The target is a DUF1320 domain-containing protein from Flavobacteriaceae. Its site is mostly loop, combining the N-terminal stretch with a segment near the middle of the chain and a few helical residues.

Target sequence: MAINFQFITKDDLETRVFEQFIDESEQEDIEATEAIEKQAIALVKSKLRKRFDVGIIFSDAPYEGRDLIIWAITGIVTYRLVRRNAARKVPSDFVKEYDEVKEWLNAVRDGKENPELPLPEEVEQKLVNWGNSTNQDLYNY

Starting nanobody: EVQLVESGGGLVQAGGSLRLSCVASGITIGDSRMAWYRQPPGNERDWVATIRSDFTVYADSVKGRFTVSRDNAKNTLYLQMNSLEPEDTATYYCWDANNQIWGQGTLVTVSS

Backbone model:
């Protein structure tokens, strides 16, 4: 039974974790994975929605920064999947990746990182139409 | 084993309407993430729309004219295309995200 991902694909996860974490014979793990992705998407949306069009971001549309969003979601999902195993500690590489994702998301929210992500149409149109000072404001979002 | 089969394409005059179907077999589509793409002659495959459990999102070029829906009793995804323009001429494909499977496509030709 395939996992019903809302944004990433099975292939996106397989670049980071062994397939054994996505065992189709264990229905409880499938449901947990789906819930963890939904939570990761909600978290990333909360960091991005002020500056960007989160509806298009989490679509299947191609856009330049899409791999960064996949990186962010898979970093959160893999960390939380591995952490879910109470019998062992989370390996440091998963913790580091998760920390890097969090730092990047905060930097994007704060305007210190400016990835090429879909902009809200009304925000982009308004800022472009009002001249030089609006260009500086667009940059600082 | 898992298959998606599109149908409903054909020749239509500008301003007309068509409804495409994508019948799934070997899986239950339910509320899974599925999408429509199109490939104009001689061009790259373009994203058209995505349907998920909680919403549907459309490319700007089709917003307001195209509608995606599904009928779970028939295990079928639909694309209702209204106010067709010659630029909508393409082979239309449905895509299932969970299995990463494409249909064979159905050709839509919009004549001026």

All structures and binding effects here were computed, and none was measured experimentally. Numbering runs sequentially along each chain rather than following an antibody scheme. Each candidate was made by editing the reference, the best nanobody so far.

The first candidate was R33G/D54P. R33, in CDR1, formed a salt bridge with target D60, hydrogen-bonded to the backbone of target F5, F7 and I8, and lay against Q6 and F7. D54, in CDR2, had no steady partner. Predicted binding got far worse, and no reliable pose emerged. Glycine cannot replace arginine's side-chain bonds, though proline may also have distorted CDR2.

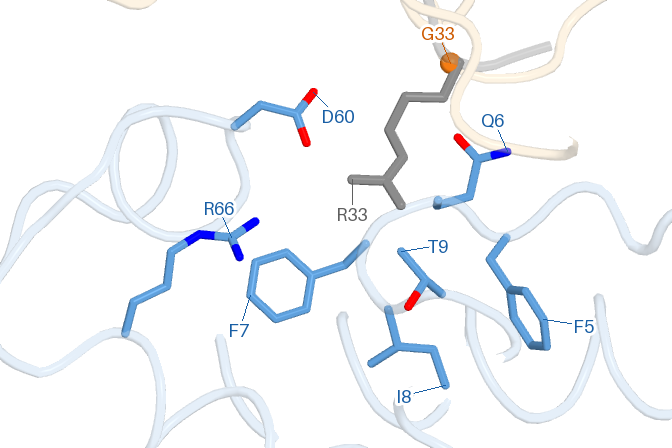
R33G is overlaid on the reference pose near target F5, F7 and D60, with the old side chain gray, the new residue orange and the target blue. Each close-up shows one of several predicted models, with close polar atoms joined by dashes; the discussion ignores those that don't recur across predictions.

In S32T/R33Y/R52K, the same arginine changed along with S32, which grazed target N4, and R52, which bonded to the backbone of target Q6. The binding outlook was strongly negative in the model, with no dependable placement. Tyrosine's inability to form the salt bridge was a plausible cause.

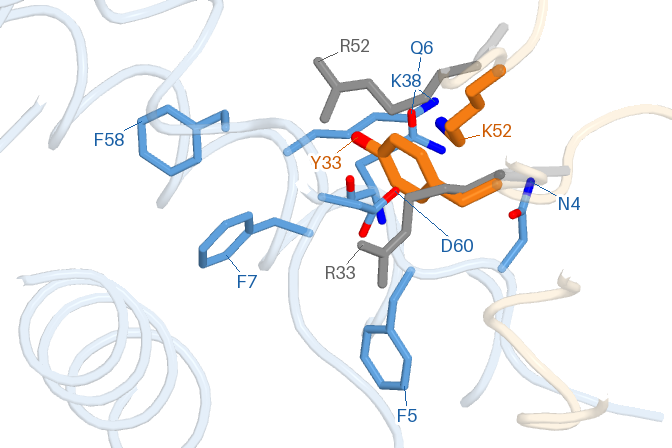
R33Y/R52K is overlaid on the reference pose near target Q6, F58 and D60.

D31L/R33F made two CDR1 residues hydrophobic: D31, which brushed target N4, and R33, the partner of target D60. Per the model, recognition was probably badly impaired, and the pose was unresolved. A phenyl ring can pack, but offers no hydrogen bonds to the target's backbone, which may explain the loss.

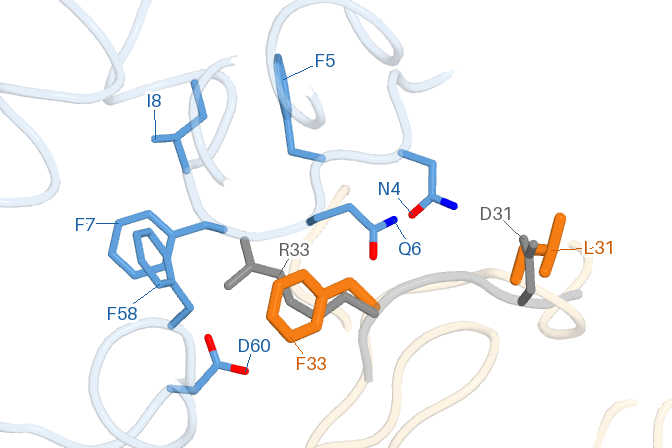
D31L/R33F is overlaid on the reference pose near target N4, F7 and D60.

T50N/N98R changed T50 in CDR2, hydrogen-bonded to target D60, and N98 in CDR3, hydrogen-bonded to target N4. Predicted affinity improved, and this became the reference. N50 bonded to both the side chain and backbone of target D60 and touched S59. R98 rested against target A2 and N4 without the old hydrogen bond, while binder Q100 lost its bond to target D11. A fuller grip on D60, broader N-terminal packing or both may have outweighed those losses.

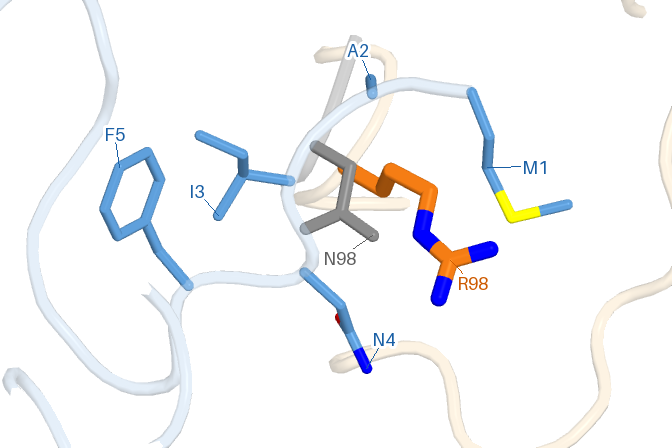
N98R is shown beside target A2, I3 and N4.

S32Y/R98N enlarged the serine skimming target N4 and reverted the arginine lying against A2 and N4. For this pair, modelled binding got worse. Y32 packed against target N4, and N98 bonded to N4 and the backbone of F5. These seemingly useful contacts did not explain the decline.

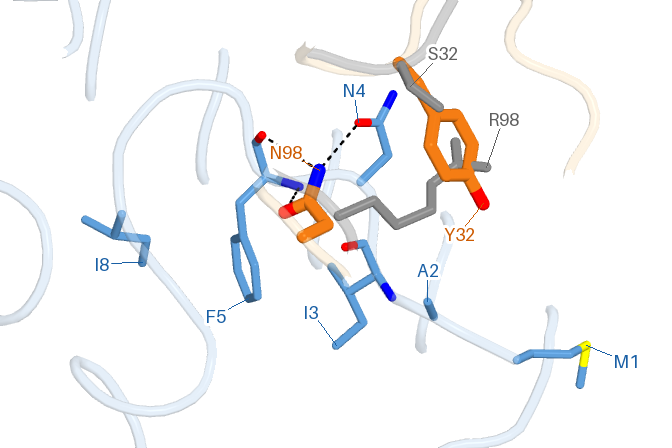
S32Y/R98N is shown beside target A2, N4 and F5.

Next came D31S/R52F/Q100F. In the reference, D31 hydrogen-bonded to target N4, R52 bonded to the backbone of target Q6 and F58, and Q100 touched target T9. The computed outlook was sharply negative, with no convincing pose. Lost polar contacts or the bulk of the new rings could have been responsible.

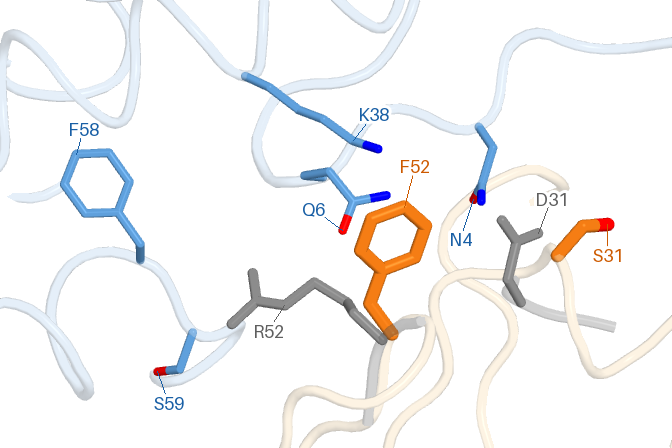
D31S/R52F is overlaid on the reference pose near target N4, Q6 and F58.

R33H/R52T/R98T replaced arginines that contacted target D60, Q6 and A2, respectively. The model suggested severely impaired recognition and could not place the nanobody reliably. Histidine, shorter and usually neutral, probably could not stand in for R33, although the other edits may have contributed.

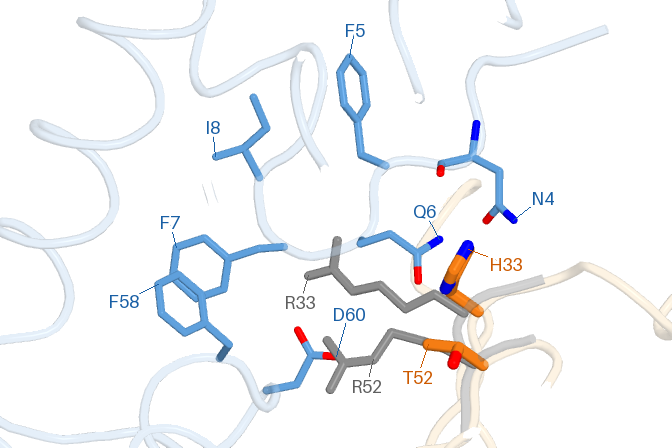
R33H/R52T is overlaid on the reference pose near target Q6, F58 and D60.

S32D/R33Y altered the serine beside target N4 and the arginine linking the target's N-terminal backbone to D60. Predicted affinity was heavily compromised, leaving no trustworthy pose. Removing a positive charge while adding a negative one may have discouraged an approach to that aspartate.

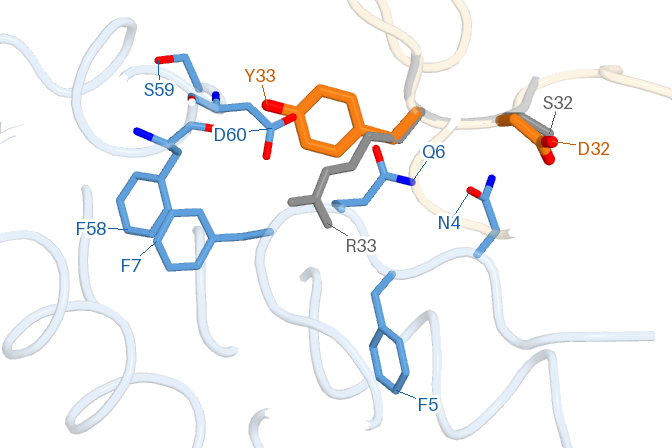
S32D/R33Y is overlaid on the reference pose near target N4, F7 and D60.

S32M/V57R/Q100R lengthened three side chains. S32 grazed target N4, V57 lightly touched target G55, I56 and S59, and Q100 leaned on target T9. Here, expected binding got much worse. No settled pose was available to explain why, though crowding was one possibility.

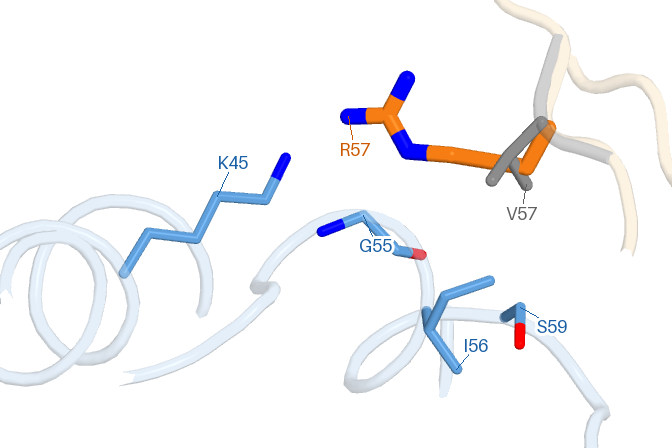
V57R is overlaid on the reference pose near target K45, G55, I56 and S59.

R33Y/N50T changed both residues that bonded to the side chain of target D60. The predicted outlook was very poor, and the new contacts were uncertain. Since threonine had supported a pose in the starting design, losing R33 was the likelier cause.

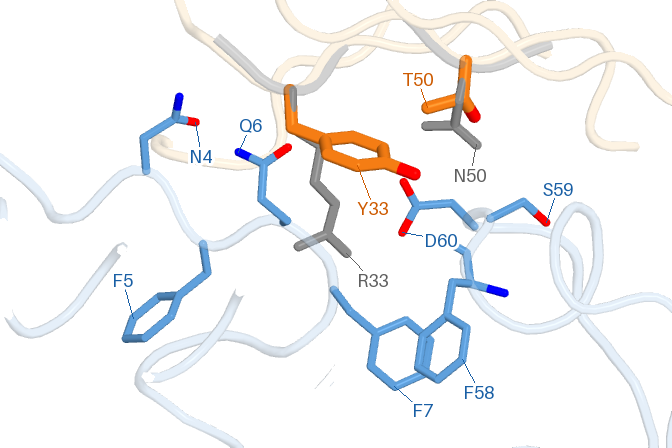
R33Y/N50T is overlaid on the reference pose near target F7, S59 and D60.

R33Y/R52A exchanged two arginines that lay against target Q6 and bonded to nearby backbone. According to the model, recognition probably suffered greatly, and no clear pose remained. Neither replacement has arginine's array of hydrogen-bond donors, though the two effects could not be separated.

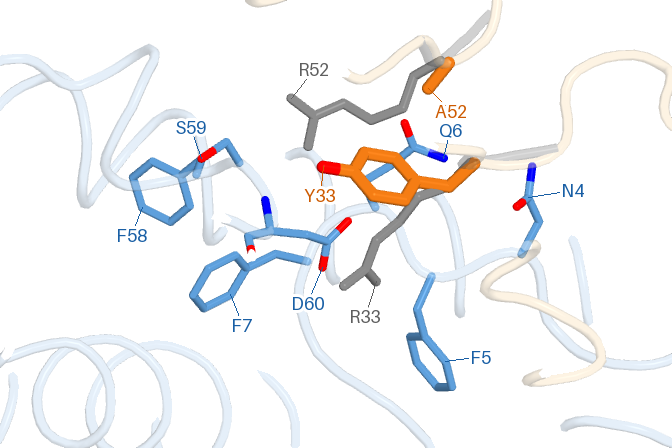
R33Y/R52A is overlaid on the reference pose near target Q6, F58 and D60.

S32N/R52K/R98Y edited the serine brushing target N4, the arginine bonded to target Q6 and F58, and the arginine against target A2 and N4. Computed affinity improved, making this the reference. N32 still only grazed N4, and K52 kept the backbone bonds. Y98 lay along target A2, I3 and N4 and hydrogen-bonded to the backbone of A2. A broad ring with a polar tip plausibly suited this stretch, but its contribution was not isolated.

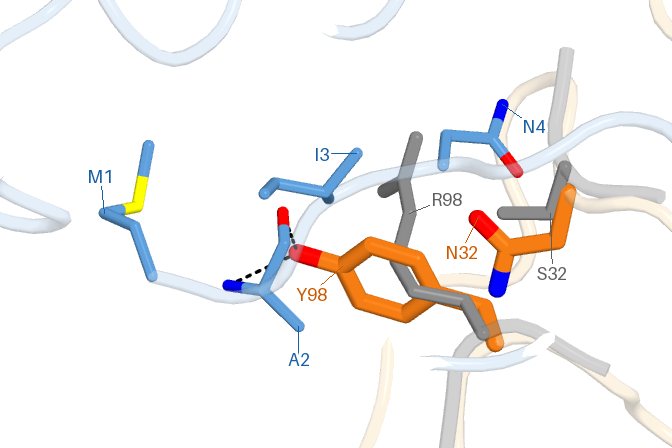
S32N/R98Y is shown beside target M1, A2, I3 and N4.

R33K/Y98K put lysines in place of the arginine paired with target D60 and the tyrosine covering target A2 to N4. When it came to these edits, predicted binding fell steeply, without a credible pose. Lysine keeps arginine's charge but lacks its branched head, so charge alone may not have sufficed. Losing the ring could also have mattered.

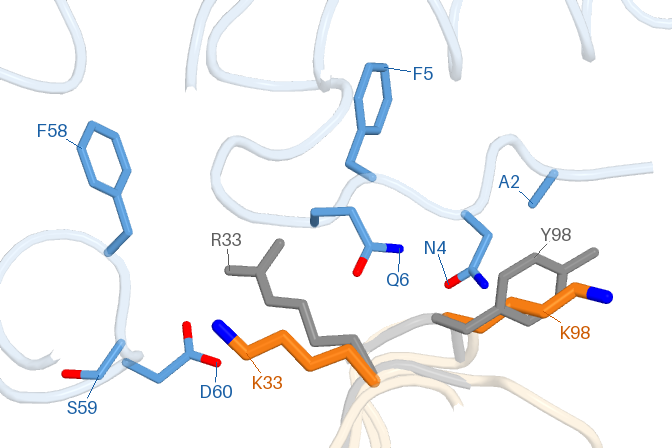
R33K/Y98K is overlaid on the reference pose near target A2, N4 and D60.

In N32V/V57R/Y98N, the outgoing residues skimmed target N4, rested on target G55 and covered target A2 to N4, respectively. The modelled outlook was strongly negative, and placement was unreliable. Arginine may have fitted poorly at position 57, or the smaller residue at 98 may have given up useful packing.

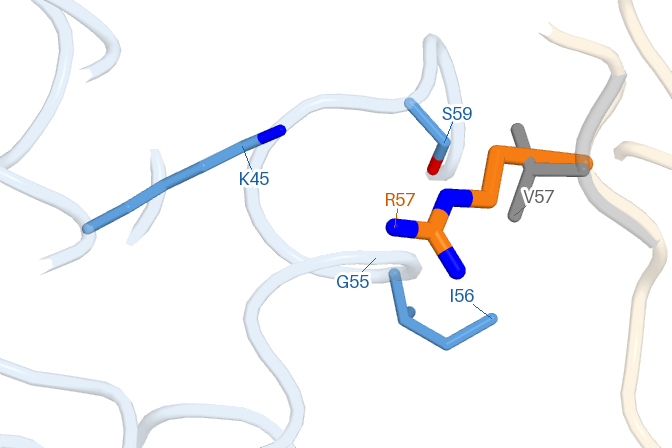
V57R is overlaid on the reference pose near target K45, G55 and I56.

R33S/N50Y/Y98F replaced two partners of target D60 and the tyrosine bonded to the backbone of target A2. Per the model, recognition was probably far weaker, with no well-defined complex. Serine was likely too short to span R33's contacts, and tyrosine may have crowded position 50.

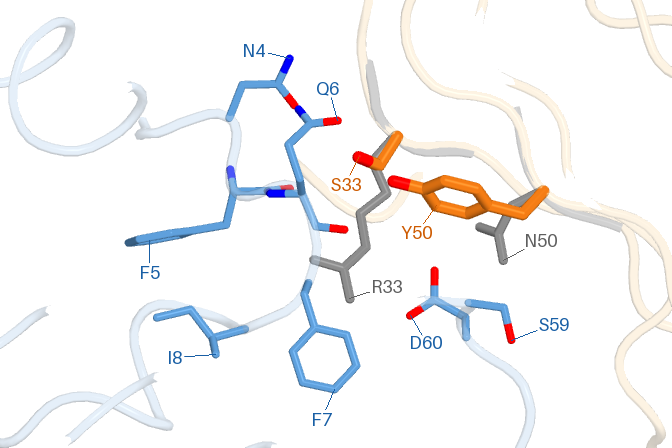
R33S/N50Y is overlaid on the reference pose near target F7, S59 and D60.

K52G/Y58Q removed the lysine bonded to the backbone of target Q6 and F58, and changed a CDR2 tyrosine that scarcely reached target I56. Predicted affinity improved greatly, and both edits were kept. G52 only brushed target Q6, and Q58 remained marginal. However, binder S53 gained hydrogen bonds to Q6 and N50 regained contact with target S59, while binder Y37 lost its bond to the backbone of target D60. Glycine may have let CDR2 settle closer, though Y58Q could share the credit.

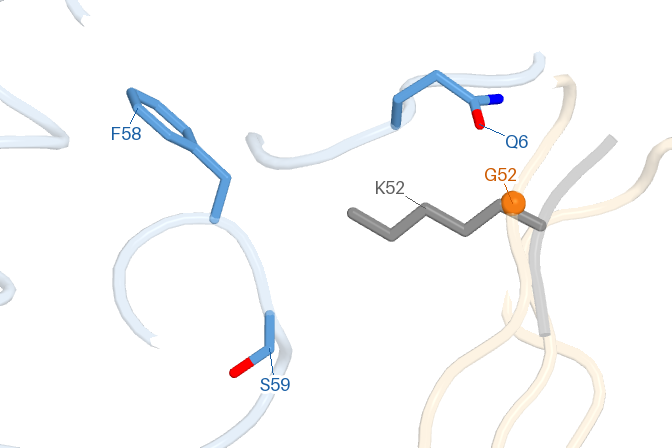
K52G is shown beside target Q6, F58 and S59.

That candidate was the best overall, carrying S32N/T50N/R52G/Y58Q/N98Y relative to the start. It had a confidently modelled interface and far better predicted binding than the original nanobody.

Final nanobody: EVQLVESGGGLVQAGGSLRLSCVASGITIGDNRMAWYRQPPGNERDWVANIGSDFTVQADSVKGRFTVSRDNAKNTLYLQMNSLEPEDTATYYCWDAYNQIWGQGTLVTVSS

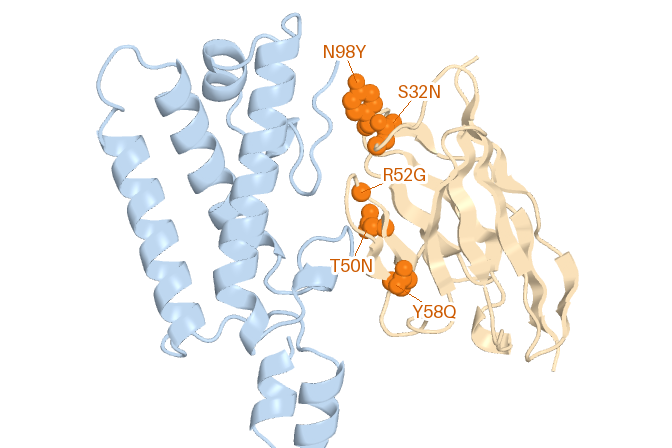
The final complex is shown with the target pale blue, the binder pale orange and side chains that differ from the start as orange spheres.

For this target, the predictions favor a binder that ties the N-terminal backbone to target D60. Arginine at binder position 33 did both jobs, and every candidate replacing it fared far worse, although always alongside other edits. Around that target aspartate, the favored arrangement has asparagine at binder position 50 for hydrogen bonds, with the unedited W47 and W95 for packing. At the target's N-terminus, it has tyrosine at binder position 98 along A2 to N4, and binder D31 bonding to N4.

Binder position 52 need not be long or charged: glycine, together with Q58, was favored, with binder S53 bonding to target Q6 and K38. The predictions argue against replacing R33, even with lysine. More tentatively, since these edits never came alone, they discourage phenylalanine at 52 and arginine at 57, where a compact valine fitted against target G55 and I56.